# Mutational analysis of an Fv against a phage protein

The target is a phage protein; the sequence shown may be a single domain of it.

Target sequence, numbered sequentially: MFLKQSRLKPYPMRRFEKTVTEEGVVKEGYAKEAETVRLELWPASSKLQSEMYGERVNDILNANANKSATIKVKDGVCIDSPTEVTHRVISKKVYTYHQVLELERVRATRGR

Starting Fv, with VH and VL each numbered sequentially: VH: QVQLQQSGPGLVKPSGTLSLTCAVSGASISGNYYWSWVRQSPGRGLEWIGGILGESYRNYSPSLKSRVTMSVDQPKNQFSLHLTSVTAADTAVYYCARWESNSAYWGQGTLVTVSS VL: DIQLTQSPSSLSVSVGDRVTITCRASQANFRALAWYQQKPGKAPKLLLYAVDRLQSGVPSRFSGSGSGTDFTLTISSLQPEDFATYYCQHYVFESFFGGGTKVEIK

The two are predicted to dock like this:
């Protein structure tokens, strides 16, 4: 069945991008423009996810999205910052009327 | 140094349109920043009105979205609030703000009174 | 919509007291929670973001904690300049504020 639209909230999203410098170096990053993705989020807590991710499962969120959402694996989502990507899409399963994503928290650099 | 300077009329008639402008100095409005409007009334606390991130992300308070628009004037480095069909319940101090994960900058506040 | 309920609504305290203010969210906000201080006639001032991260220039007597739906602002030893109203905020896809906690001199 279709998702309850009232449970989907509009998060800022940034596209994953690859660029190649004149020297041939691949640079990876997120697009400067934020787009909107509508998601329903909940923590990863299944036995399968715990076995798959181990301790990392605490950094994983599940997300429901409409099938029409254009979000892709590696795209970034702003979940606990209005301007910075805090989570990245690590998996996506597409169903008849919706899709389910796993998002992993990006790690902050130590020594700030 | 980032500064947000508000301007706009402090008195608006019922059913009219509330219009405020926030002039930004010390940063480009087109940068990776979250630009917002918030209001505060004596009987209510702080109430978020809406926010802008970049050119395409816009989100407005569900209770106000039918009456509110926000716009950016990039050449003037300004963003604006328009709230239509105002009533006495819209009387408040209005703030513009720039929000980030690790910082927030606020305008000086503008008292807008809705009265005949 | 996320609703934030602050408690208490006011406190009457003395300089040197430990102050604890709570904020309860009607649903999980993950870590998008900030605390603000506001004095009369002034715009709010950011104290903490991401639950427990101290804003630059804010004294270390301010701290935050919590997870899920329950969050706390603590002032370890109240100073004279800390008499103010404090607000919690959820701040990513939509922004909501708590009703405020006024911290007053006893």
């Amino acid at each position: 069945m279709f998702l309850k639209q009232s449970r989907l909230k509009p998060y800022p999203m940034r596209r994953f991008e690859k660029t190649v410098t004149e020297e041939g170096v691949v640079k990876e990053g997120y697009a400067k423009e934020a787009e909107t993705v509508r998601l329903e989020l909940w923590p990863a807590s299944s036995k399968l996810q715990s076995e798959m991710y181990g301790e990392r499962v605490n950094d994983i969120l599940n997300a429901n999205a409409n099938k029409s959402a254009t979000i892709k694996v590696k795209d970034g989502v702003c979940i606990d910052s209005p301007t910075e990507v805090t989570h990245r899409v690590i998996s996506k399963k597409v169903y008849t009327y919706h899709q389910v994503l796993e998002l992993e928290r990006v790690r902050a650099t130590r020594g700030r | 140094q980032v500064q947000l300077q508000q301007s706009g009329p402090g008195l608006v008639k019922p059913s009219g349109t509330l219009s405020l402008t926030c002039a930004v100095s010390g940063a480009s409005i087109s940068g990776n920043y979250y630009w917002s409007w918030v209001r505060q009334s004596p009987g209510r606390g702080l109430e978020w009105i809406g926010g802008i991130l970049g050119e395409s992300y816009r989100n407005y308070s569900p209770s106000l979205k039918s009456r509110v628009t926000m716009s950016v004037d990039q050449p003037k480095n300004q963003f604006s609030l328009h709230l239509t069909s105002v009533t006495a319940a819209d009387t408040a101090v209005y703030y513009c703000a720039r929000w980030e994960s690790n910082s927030a900058y606020w305008g000086q506040g503008t008292l807008v009174t809705v009265s005949s | 919509d996320i609703q934030l309920t602050q408690s208490p609504s006011s406190l009457s305290v003395s300089v040197g007291d430990r102050v604890t203010i709570t904020c309860r969210a009607s649903q999980a906000n993950f870590r998008a929670l900030a605390w603000y201080q506001q004095k009369p006639g002034k715009a709010p001032k950011l104290l903490l973001y991401a639950v427990d991260r101290l804003q630059s220039g804010v004294p270390s007597r301010f701290s935050g904690s919590g997870s899920g739906t329950d969050f706390t602002l603590t002032i370890s030893s109240l100073q004279p300049e800390d008499f103010a109203t404090y607000y919690c905020q959820h701040y990513v896809f939509e922004s909501f504020f708590g009703g405020g906690t006024k911290v007053e001199i006893k």

The structures and the effects on binding described here are all computed; none is measured.

## VL Phe93Met

In the VL Phe93Met variant, recognition of the target is predicted to be poorer than in the reference, which at this point is the starting Fv. Residue 93 lies in CDR-L3, where Phe93 rests against target Lys9, Pro10 and Tyr11. Met93 keeps Tyr11 and reaches target Pro12 and Pro82, but gives up Lys9 and Pro10. Its neighbours also lose ground: VL Arg31 no longer contacts target Asp80, and VL Tyr91 loses both its hydrogen bond to the backbone of Asp80 and its contact with Pro82. This wider loss across the VL surface is a plausible cause of the poorer prediction. The starting Fv remains the reference.

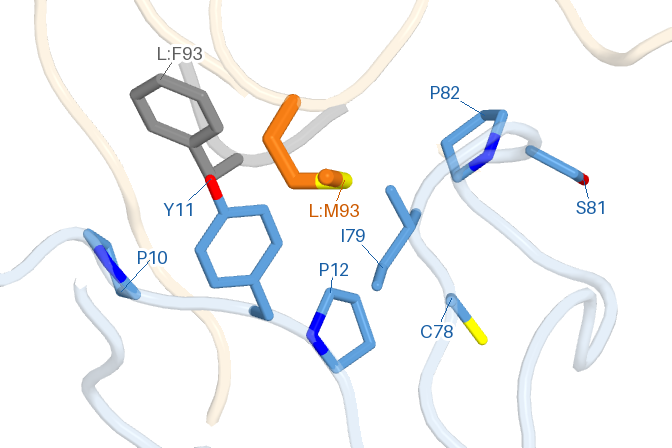
Close-up of VL Phe93Met with target residues Pro10, Tyr11, Pro12, Cys78, Ile79, Ser81 and Pro82; the old side chain is gray, the new one orange and the target's residues blue. Dashes in these pictures mark polar contacts in a single prediction; the description keeps to bonds found in a majority of the models.

## VH Asn32Gly + VL Tyr91Pro

Relative to the reference, VH Asn32Gly + VL Tyr91Pro is predicted to give a roughly equivalent binder of the target. In CDR-H1, the side chain of VH Asn32 hydrogen-bonds to target Arg14 and to the backbone of target Thr83. Gly32 has no side chain to do either, and only grazes Thr83. In CDR-L3, VL Tyr91 hydrogen-bonds to the backbone of target Asp80 and lies against target Pro82, whereas Pro91 makes only marginal contact with Pro82. Several polar contacts therefore disappear at little predicted cost. They may contribute little in this design, or the two mutations may offset each other; the double mutant cannot distinguish these cases. Neither mutation is carried forward.

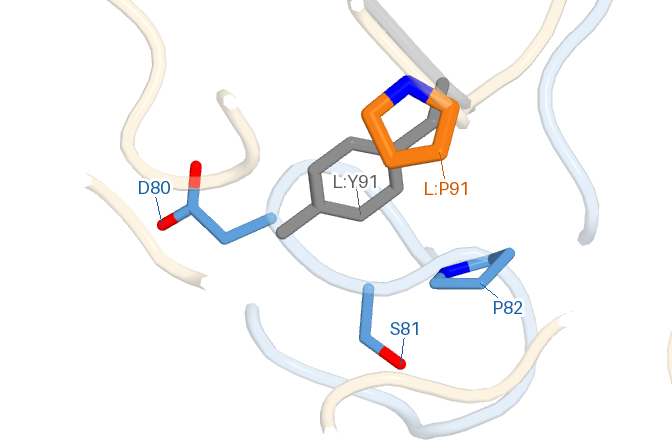
Close-up of VL Tyr91Pro with target residues Asp80, Ser81 and Pro82.

## VH Gly54Asp + VH Tyr57Arg

Predicted affinity class for VH Gly54Asp + VH Tyr57Arg: severely compromised. Both positions are in CDR-H2. In the reference, Gly54 skims target Glu33, while Tyr57 hydrogen-bonds to the backbone of target Pro10 and rests against target Pro12 and Thr36. For the double mutant, the model does not arrive at a dependable placement on the target, so no new contacts can be read from it. One likely contribution is electrostatic, since Asp54 brings a negative charge towards Glu33, but the loss cannot be divided between the two mutations. The reference is unchanged.

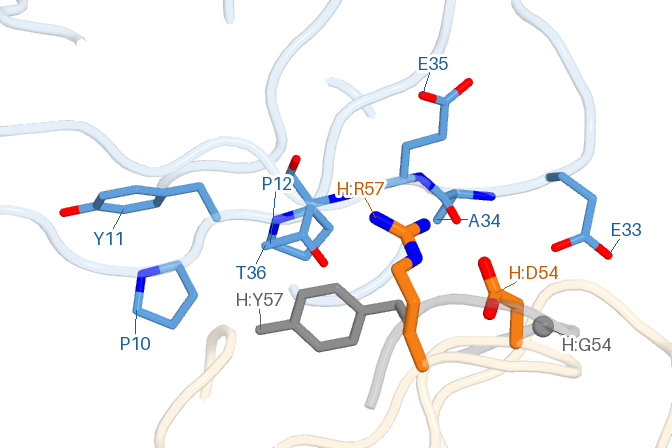
Close-up of VH Gly54Asp + VH Tyr57Arg, laid onto the pose of the earlier design, with target residues Pro10, Tyr11, Pro12, Glu33, Ala34, Glu35 and Thr36.

## VH Leu53Ser

In the VH Leu53Ser variant, recognition of the target is predicted to be far poorer than in the reference. Leu53, also in CDR-H2, lies against target Pro12 and Ala34, a small nonpolar patch. With Ser53 the model again fails to find a trustworthy arrangement of the complex. This is a single mutation, so the predicted loss belongs to position 53 alone. The probable reason is that serine is too short and too polar to replace leucine's nonpolar contact. Leu53 stays in the reference.

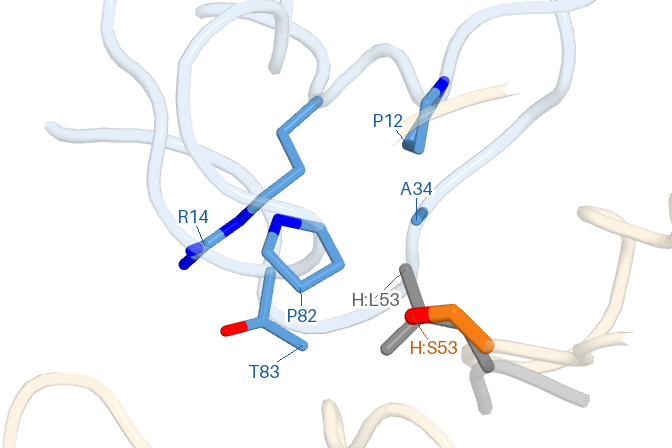
Close-up of VH Leu53Ser with target residues Pro12, Arg14, Ala34, Pro82 and Thr83.

## VL Phe93Leu

Relative to the reference, VL Phe93Leu is predicted to make the Fv a broadly equivalent binder of the target. Leu93 keeps the contacts of Phe93 with target Pro10 and Tyr11, and exchanges Lys9 for Pro12. Nearby, VL Glu94 gains contact with Pro10. In return, VH Tyr57 loses its hydrogen bond to the backbone of Pro10 and its contact with Pro12, and VL Val92 loses target Ile79. These gains and losses may roughly cancel. An aromatic ring at position 93 thus appears dispensable in the model. Phe93 nevertheless remains in the reference.

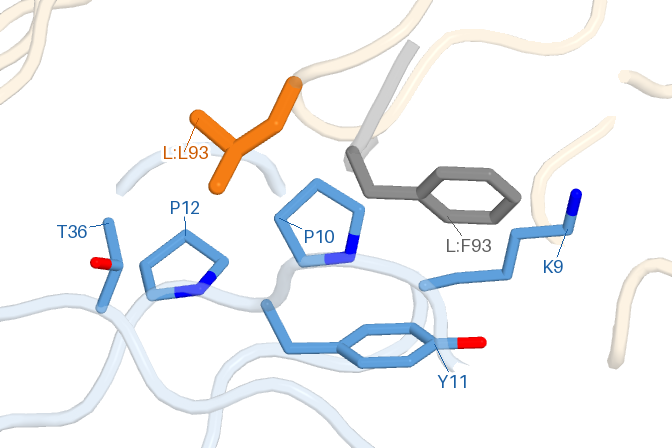
Close-up of VL Phe93Leu with target residues Lys9, Pro10, Tyr11, Pro12 and Thr36.

## VL Arg31Met

Predicted affinity class for VL Arg31Met: essentially unaltered. Arg31, in CDR-L1, lies against target Asp80, an oppositely charged residue. The uncharged Met31 only brushes it, and VL Tyr91 loses its hydrogen bond to the backbone of Asp80. Although a positive charge beside Asp80 makes chemical sense, it seems to add little to predicted binding in this version of the interface. Arg31 is kept.

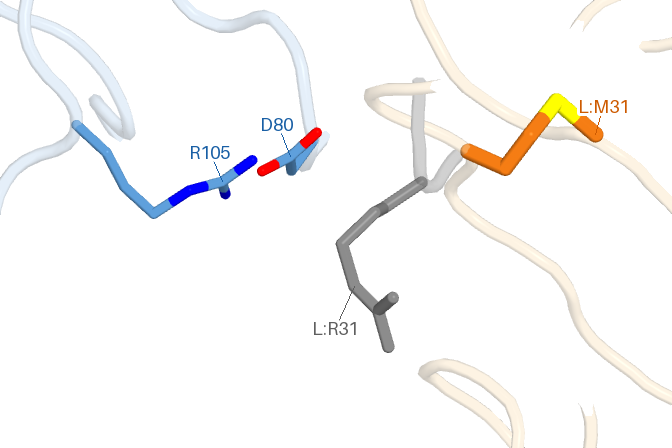
Close-up of VL Arg31Met with target residues Asp80 and Arg105.

## VH Asn59Asp

In the VH Asn59Asp variant, recognition of the target is predicted to be far poorer than in the reference. Residue 59 is at the edge of the CDR-H2 contact, and both Asn59 and Asp59 only skim target Pro10. Elsewhere the mutant even gains contacts: VH Trp99 reaches target Pro82, and VL Glu94 forms a salt bridge with target Lys9. The one listed loss is the contact between VL Val92 and target Asp80. The contacts therefore do not explain so large a drop. Asparagine and aspartate are similar in size, so the added negative charge is the likeliest suspect. The mutation is not retained.

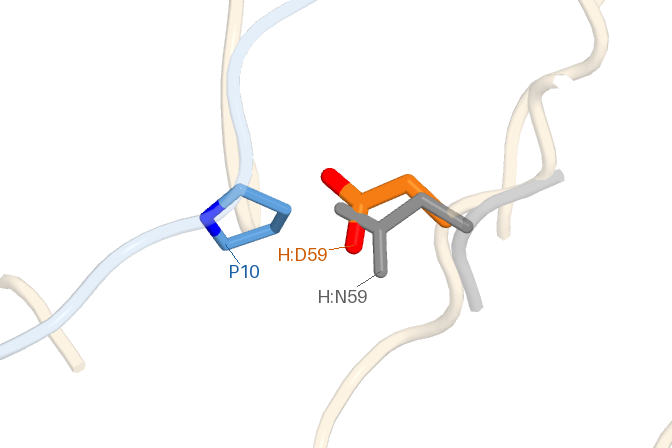
Close-up of VH Asn59Asp with target residue Pro10.

## VH Asn32Asp + VL Ala50Leu

Relative to the reference, VH Asn32Asp + VL Ala50Leu is predicted to make the Fv a better binder of the target. In CDR-H1, Asp32 replaces the two hydrogen bonds of Asn32 with a salt bridge to target Arg14, a pairing of opposite charges. In CDR-L2, Ala50 has no lasting contact with the target, whereas the longer Leu50 rests against target Asp80. VH Leu53 also gains target Thr83, and VH Tyr57 gains Ala34. On the other side of the balance, VL Tyr91 loses its hydrogen bond to the backbone of Asp80, and VL Val92 loses contact with the same residue. Added charge pairing and added contact area are both reasonable explanations, but the mutations are not tested separately. Both are carried forward, and this double mutant becomes the reference.

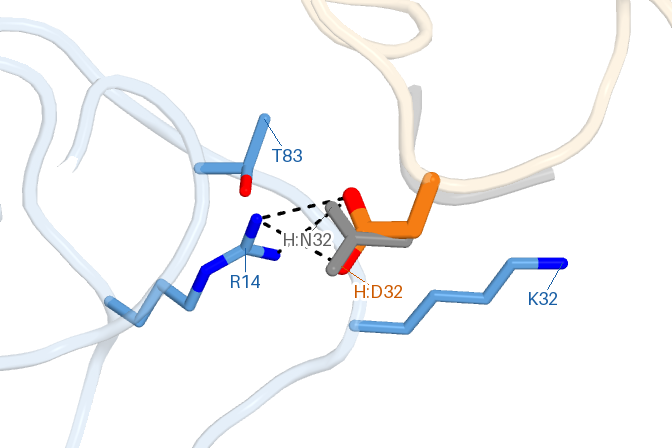
Close-up of VH Asn32Asp with target residues Arg14, Lys32 and Thr83.

## VH Tyr33Ser

Predicted affinity class for VH Tyr33Ser: improved. Residue 33 is in CDR-H1, and neither Tyr33 nor Ser33 does more than graze target Thr83. The visible changes are elsewhere. In CDR-H3, VH Trp99 now lies against target Pro82 and VH Ser101 hydrogen-bonds to target Glu84. Against this, the salt bridge between VH Asp32 and target Arg14 is lost, as is contact between VL Arg31 and target Arg105. A likely reading is that removing the bulky tyrosine leaves CDR-H3 freer to settle on the target. Ser33 joins Asp32 and Leu50 in the new reference.

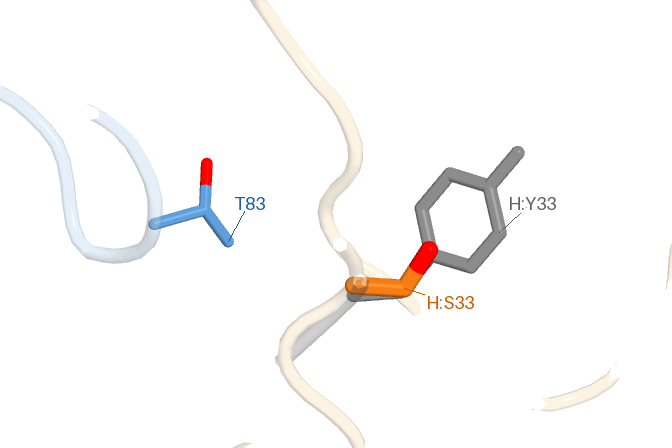
Close-up of VH Tyr33Ser with target residue Thr83.

## VH Tyr57Trp

In the VH Tyr57Trp variant, recognition of the target is predicted to be poorer than in the reference. Tyr57 in CDR-H2 hydrogen-bonds to the backbone of target Pro10 and contacts target Tyr11, Pro12, Ala34 and Thr36. Trp57 preserves the last three contacts but loses Tyr11 and the hydrogen bond. Tryptophan lacks tyrosine's hydroxyl group, which probably contributes to the loss. It may not be the whole cause, because VL Phe93Leu loses the same hydrogen bond without a clear predicted penalty. Tyr57 is retained.

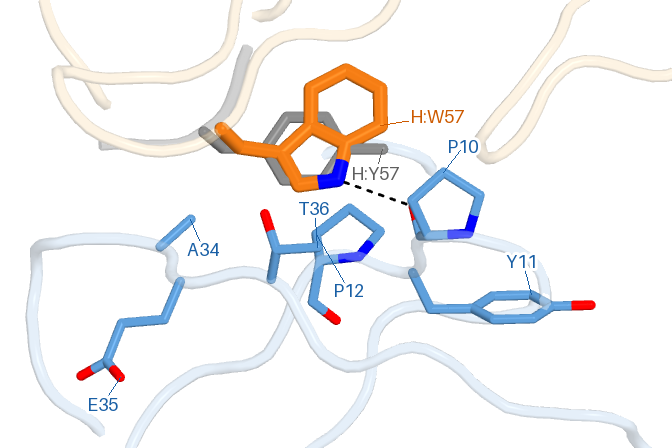
Close-up of VH Tyr57Trp with target residues Pro10, Tyr11, Pro12, Ala34, Glu35 and Thr36.

## VH Gly31Trp + VL Tyr91Phe

Relative to the reference, VH Gly31Trp + VL Tyr91Phe is predicted to make the Fv a poorer binder of the target. In CDR-H1, Gly31 merely skims target Arg14, whereas Trp31 lies against target Lys32. In CDR-L3, Phe91 maintains the contact of Tyr91 with target Pro82. VH Ser56 gains a hydrogen bond to the backbone of target Ala34, but VH Trp99 loses Pro82, and VL Val92 loses both Ser81 and Pro82. The bulk of Trp31 may disturb the neighbouring loops, although the double mutant does not isolate its effect. Both mutations are dropped.

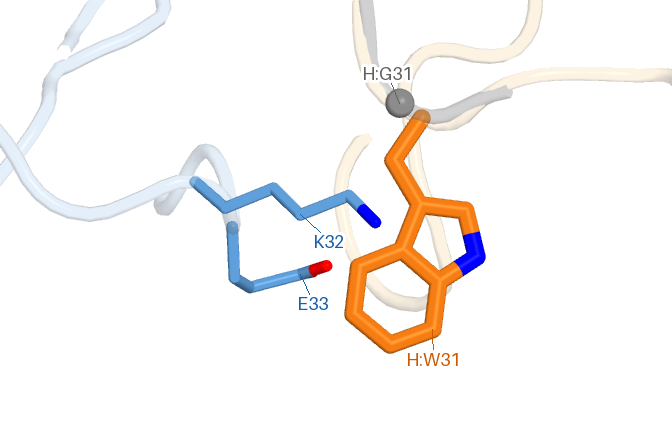
Close-up of VH Gly31Trp with target residues Lys32 and Glu33.

## VH Leu53Gln + VL Tyr91Leu

Predicted affinity class for VH Leu53Gln + VL Tyr91Leu: compromised. In the reference, VH Leu53 lies against target Pro12, Ala34 and Thr83. Gln53 holds on to Ala34 and hydrogen-bonds to the backbone of target Pro82, but loses Pro12 and Thr83. In CDR-L3, Leu91 still contacts Pro82, as Tyr91 does. The new hydrogen bond evidently does not rescue the prediction. Glutamine's polarity suits the nonpolar surface around Pro12 less well, which may explain part of the loss, though a contribution from position 91 cannot be excluded. The reference keeps Leu53 and Tyr91.

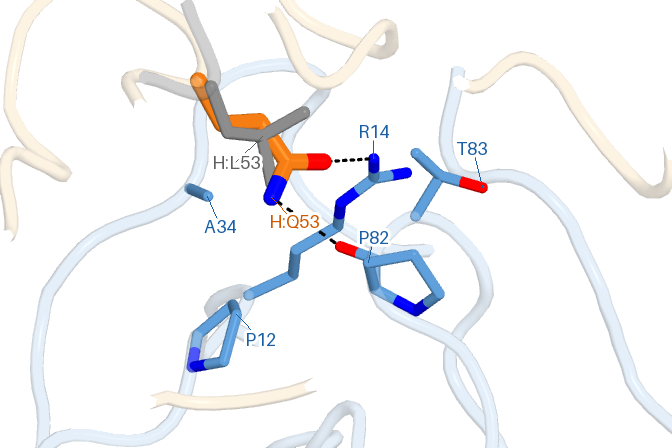
Close-up of VH Leu53Gln with target residues Pro12, Arg14, Ala34, Pro82 and Thr83.

## VL Asn29Asp

In the VL Asn29Asp variant, recognition of the target is predicted to be poorer than in the reference. Asn29 in CDR-L1 touches target Pro43, and so does Asp29. The only other listed change is a gain, with VL Arg31 contacting target Arg105. The contacts thus offer no direct explanation. As the side chains are close in size, the new negative charge is again the main suspect. Asn29 is kept.

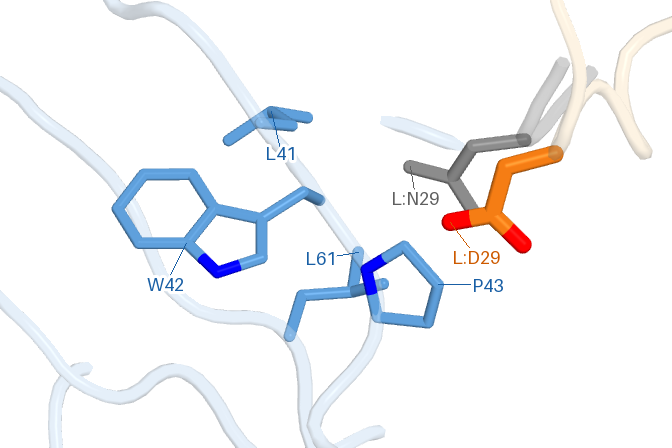
Close-up of VL Asn29Asp with target residues Leu41, Trp42, Pro43 and Leu61.

## VH Gly31Trp + VH Asp32Leu

Relative to the reference, VH Gly31Trp + VH Asp32Leu is predicted to yield a poorer binder of the target. These neighbouring positions are both in CDR-H1. Trp31 finds no stable contact with the target, while Leu32 rests against target Arg14, which Asp32 only brushes in the current reference. In CDR-H3, VH Trp99 loses target Pro82, and VH Ser101 exchanges its hydrogen bond to target Glu84 for one to target Ser81. Leucine cannot offer Arg14 an opposite charge, which may matter here, but the effects of the two mutations remain entangled. Neither enters the reference.

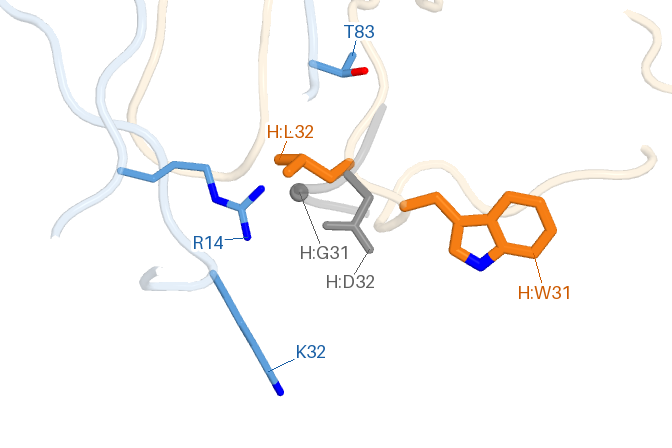
Close-up of VH Gly31Trp + VH Asp32Leu with target residues Arg14, Lys32 and Thr83.

## VL Phe93Ala

Predicted affinity class for VL Phe93Ala: improved. The small Ala93 retains contact with target Pro10 and Tyr11 and gives up only Lys9. Around it, VL Glu94 forms a salt bridge with Lys9 and contacts Pro10, while VL Arg31 gains target Arg105. The smaller side chain probably leaves Glu94 more room to approach the oppositely charged Lys9. That salt bridge is not sufficient by itself, since it also appears in the much poorer VH Asn59Asp mutant. Ala93 is carried forward in a new reference, alongside VH Asp32, VH Ser33 and VL Leu50.

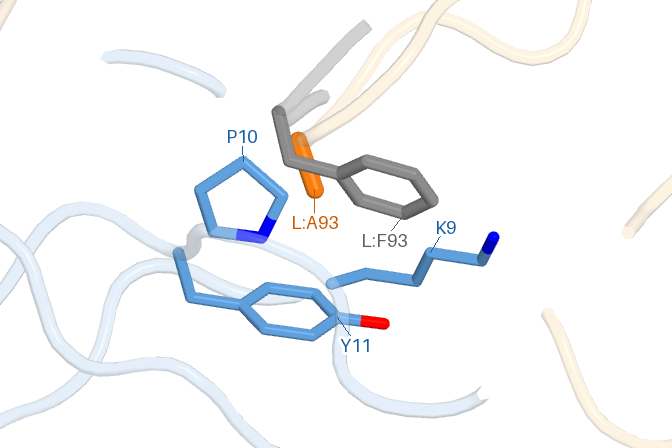
Close-up of VL Phe93Ala with target residues Lys9, Pro10 and Tyr11.

## VH Ser56Arg + VH Tyr57Val

In the VH Ser56Arg + VH Tyr57Val variant, recognition of the target is predicted to be about equal to that of the reference. Ser56 in CDR-H2 contacts target Glu33 and hydrogen-bonds to it through both backbone and side chain. Arg56 keeps the contact and the backbone hydrogen bond, and adds a salt bridge with target Glu35. Val57 loses the hydrogen bond of Tyr57 to the backbone of target Pro10 and most of its contacts, keeping Ala34 and gaining Glu35. VH Asn59 now hydrogen-bonds to the Pro10 backbone instead, and VH Glu55 contacts Glu33. The gains probably compensate for the loss of tyrosine. With no predicted advantage, the pair is not adopted.

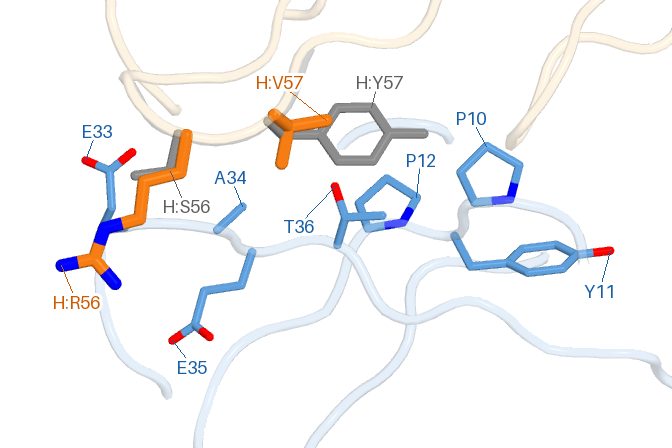
Close-up of VH Ser56Arg + VH Tyr57Val with target residues Pro10, Tyr11, Pro12, Glu33, Ala34, Glu35 and Thr36.

## VL Val92His

Relative to the reference, VL Val92His is predicted to make the Fv a poorer binder of the target. Val92 in CDR-L3 contacts target Tyr11, Ile79, Ser81 and Pro82; His92 retains only the first two. VH Ser56 gains a hydrogen bond to the backbone of target Ala34 but loses contact with Glu33, while VH Tyr57 loses Ala34 and VL Ala93 loses Pro10. Histidine is more polar than valine and probably fits this largely nonpolar site less well. Val92 is kept.

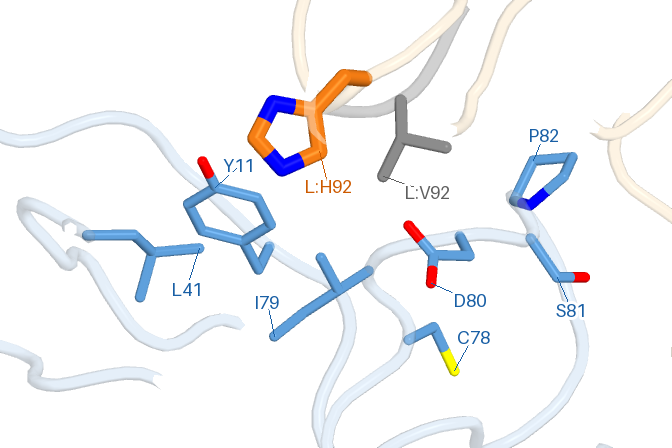
Close-up of VL Val92His with target residues Tyr11, Leu41, Cys78, Ile79, Asp80, Ser81 and Pro82.

## The final design

The best design overall is the last reference, which carries VH Asn32Asp, VH Tyr33Ser, VL Ala50Leu and VL Phe93Ala. It is predicted to be a far better binder than the starting Fv.

Final Fv sequence: VH: QVQLQQSGPGLVKPSGTLSLTCAVSGASISGDSYWSWVRQSPGRGLEWIGGILGESYRNYSPSLKSRVTMSVDQPKNQFSLHLTSVTAADTAVYYCARWESNSAYWGQGTLVTVSS VL: DIQLTQSPSSLSVSVGDRVTITCRASQANFRALAWYQQKPGKAPKLLLYLVDRLQSGVPSRFSGSGSGTDFTLTISSLQPEDFATYYCQHYVAESFFGGGTKVEIK

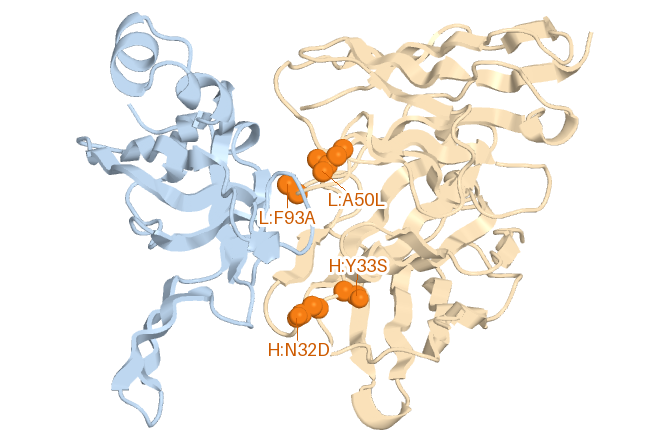
The whole final complex, with the target in pale blue, the binder in pale orange and the side chains that differ from the start as orange spheres.

## What this target asks of a binder

The predictions favor a nonpolar core flanked by well-placed charges. VH Leu53 is the clearest anchor. It lies against target Pro12, Ala34 and Thr83, and serine there is severely unfavorable; glutamine also fares worse, though only in a pair. VH Tyr57 covers target residues 10 to 12, Ala34 and Thr36. Tryptophan is a poorer substitute, while valine is tolerated when Arg56 accompanies it. VL Val92 suits the surface formed by target Tyr11, Ile79, Ser81 and Pro82 better than histidine does.

Bulk is not always useful. At VL position 93, alanine is favored, leucine is neutral and methionine is worse, so size alone does not set the order. Serine is preferred to tyrosine at VH position 33. Tryptophan at VH position 31 appears only in two poorer double mutants, which makes it a doubtful choice rather than a proven fault.

Charge depends on location. Target Lys9 can pair with VL Glu94 and VL Asp1, and target Asp80 with VL Arg31, although Arg31 proves replaceable in the starting Fv. An acid at VH position 32, near target Arg14, belongs to a favorable pair with VL Leu50, but its own share is unknown. Acids at VH position 59 and VL position 29 are best avoided, as, more tentatively, is one at VH position 54, close to target Glu33.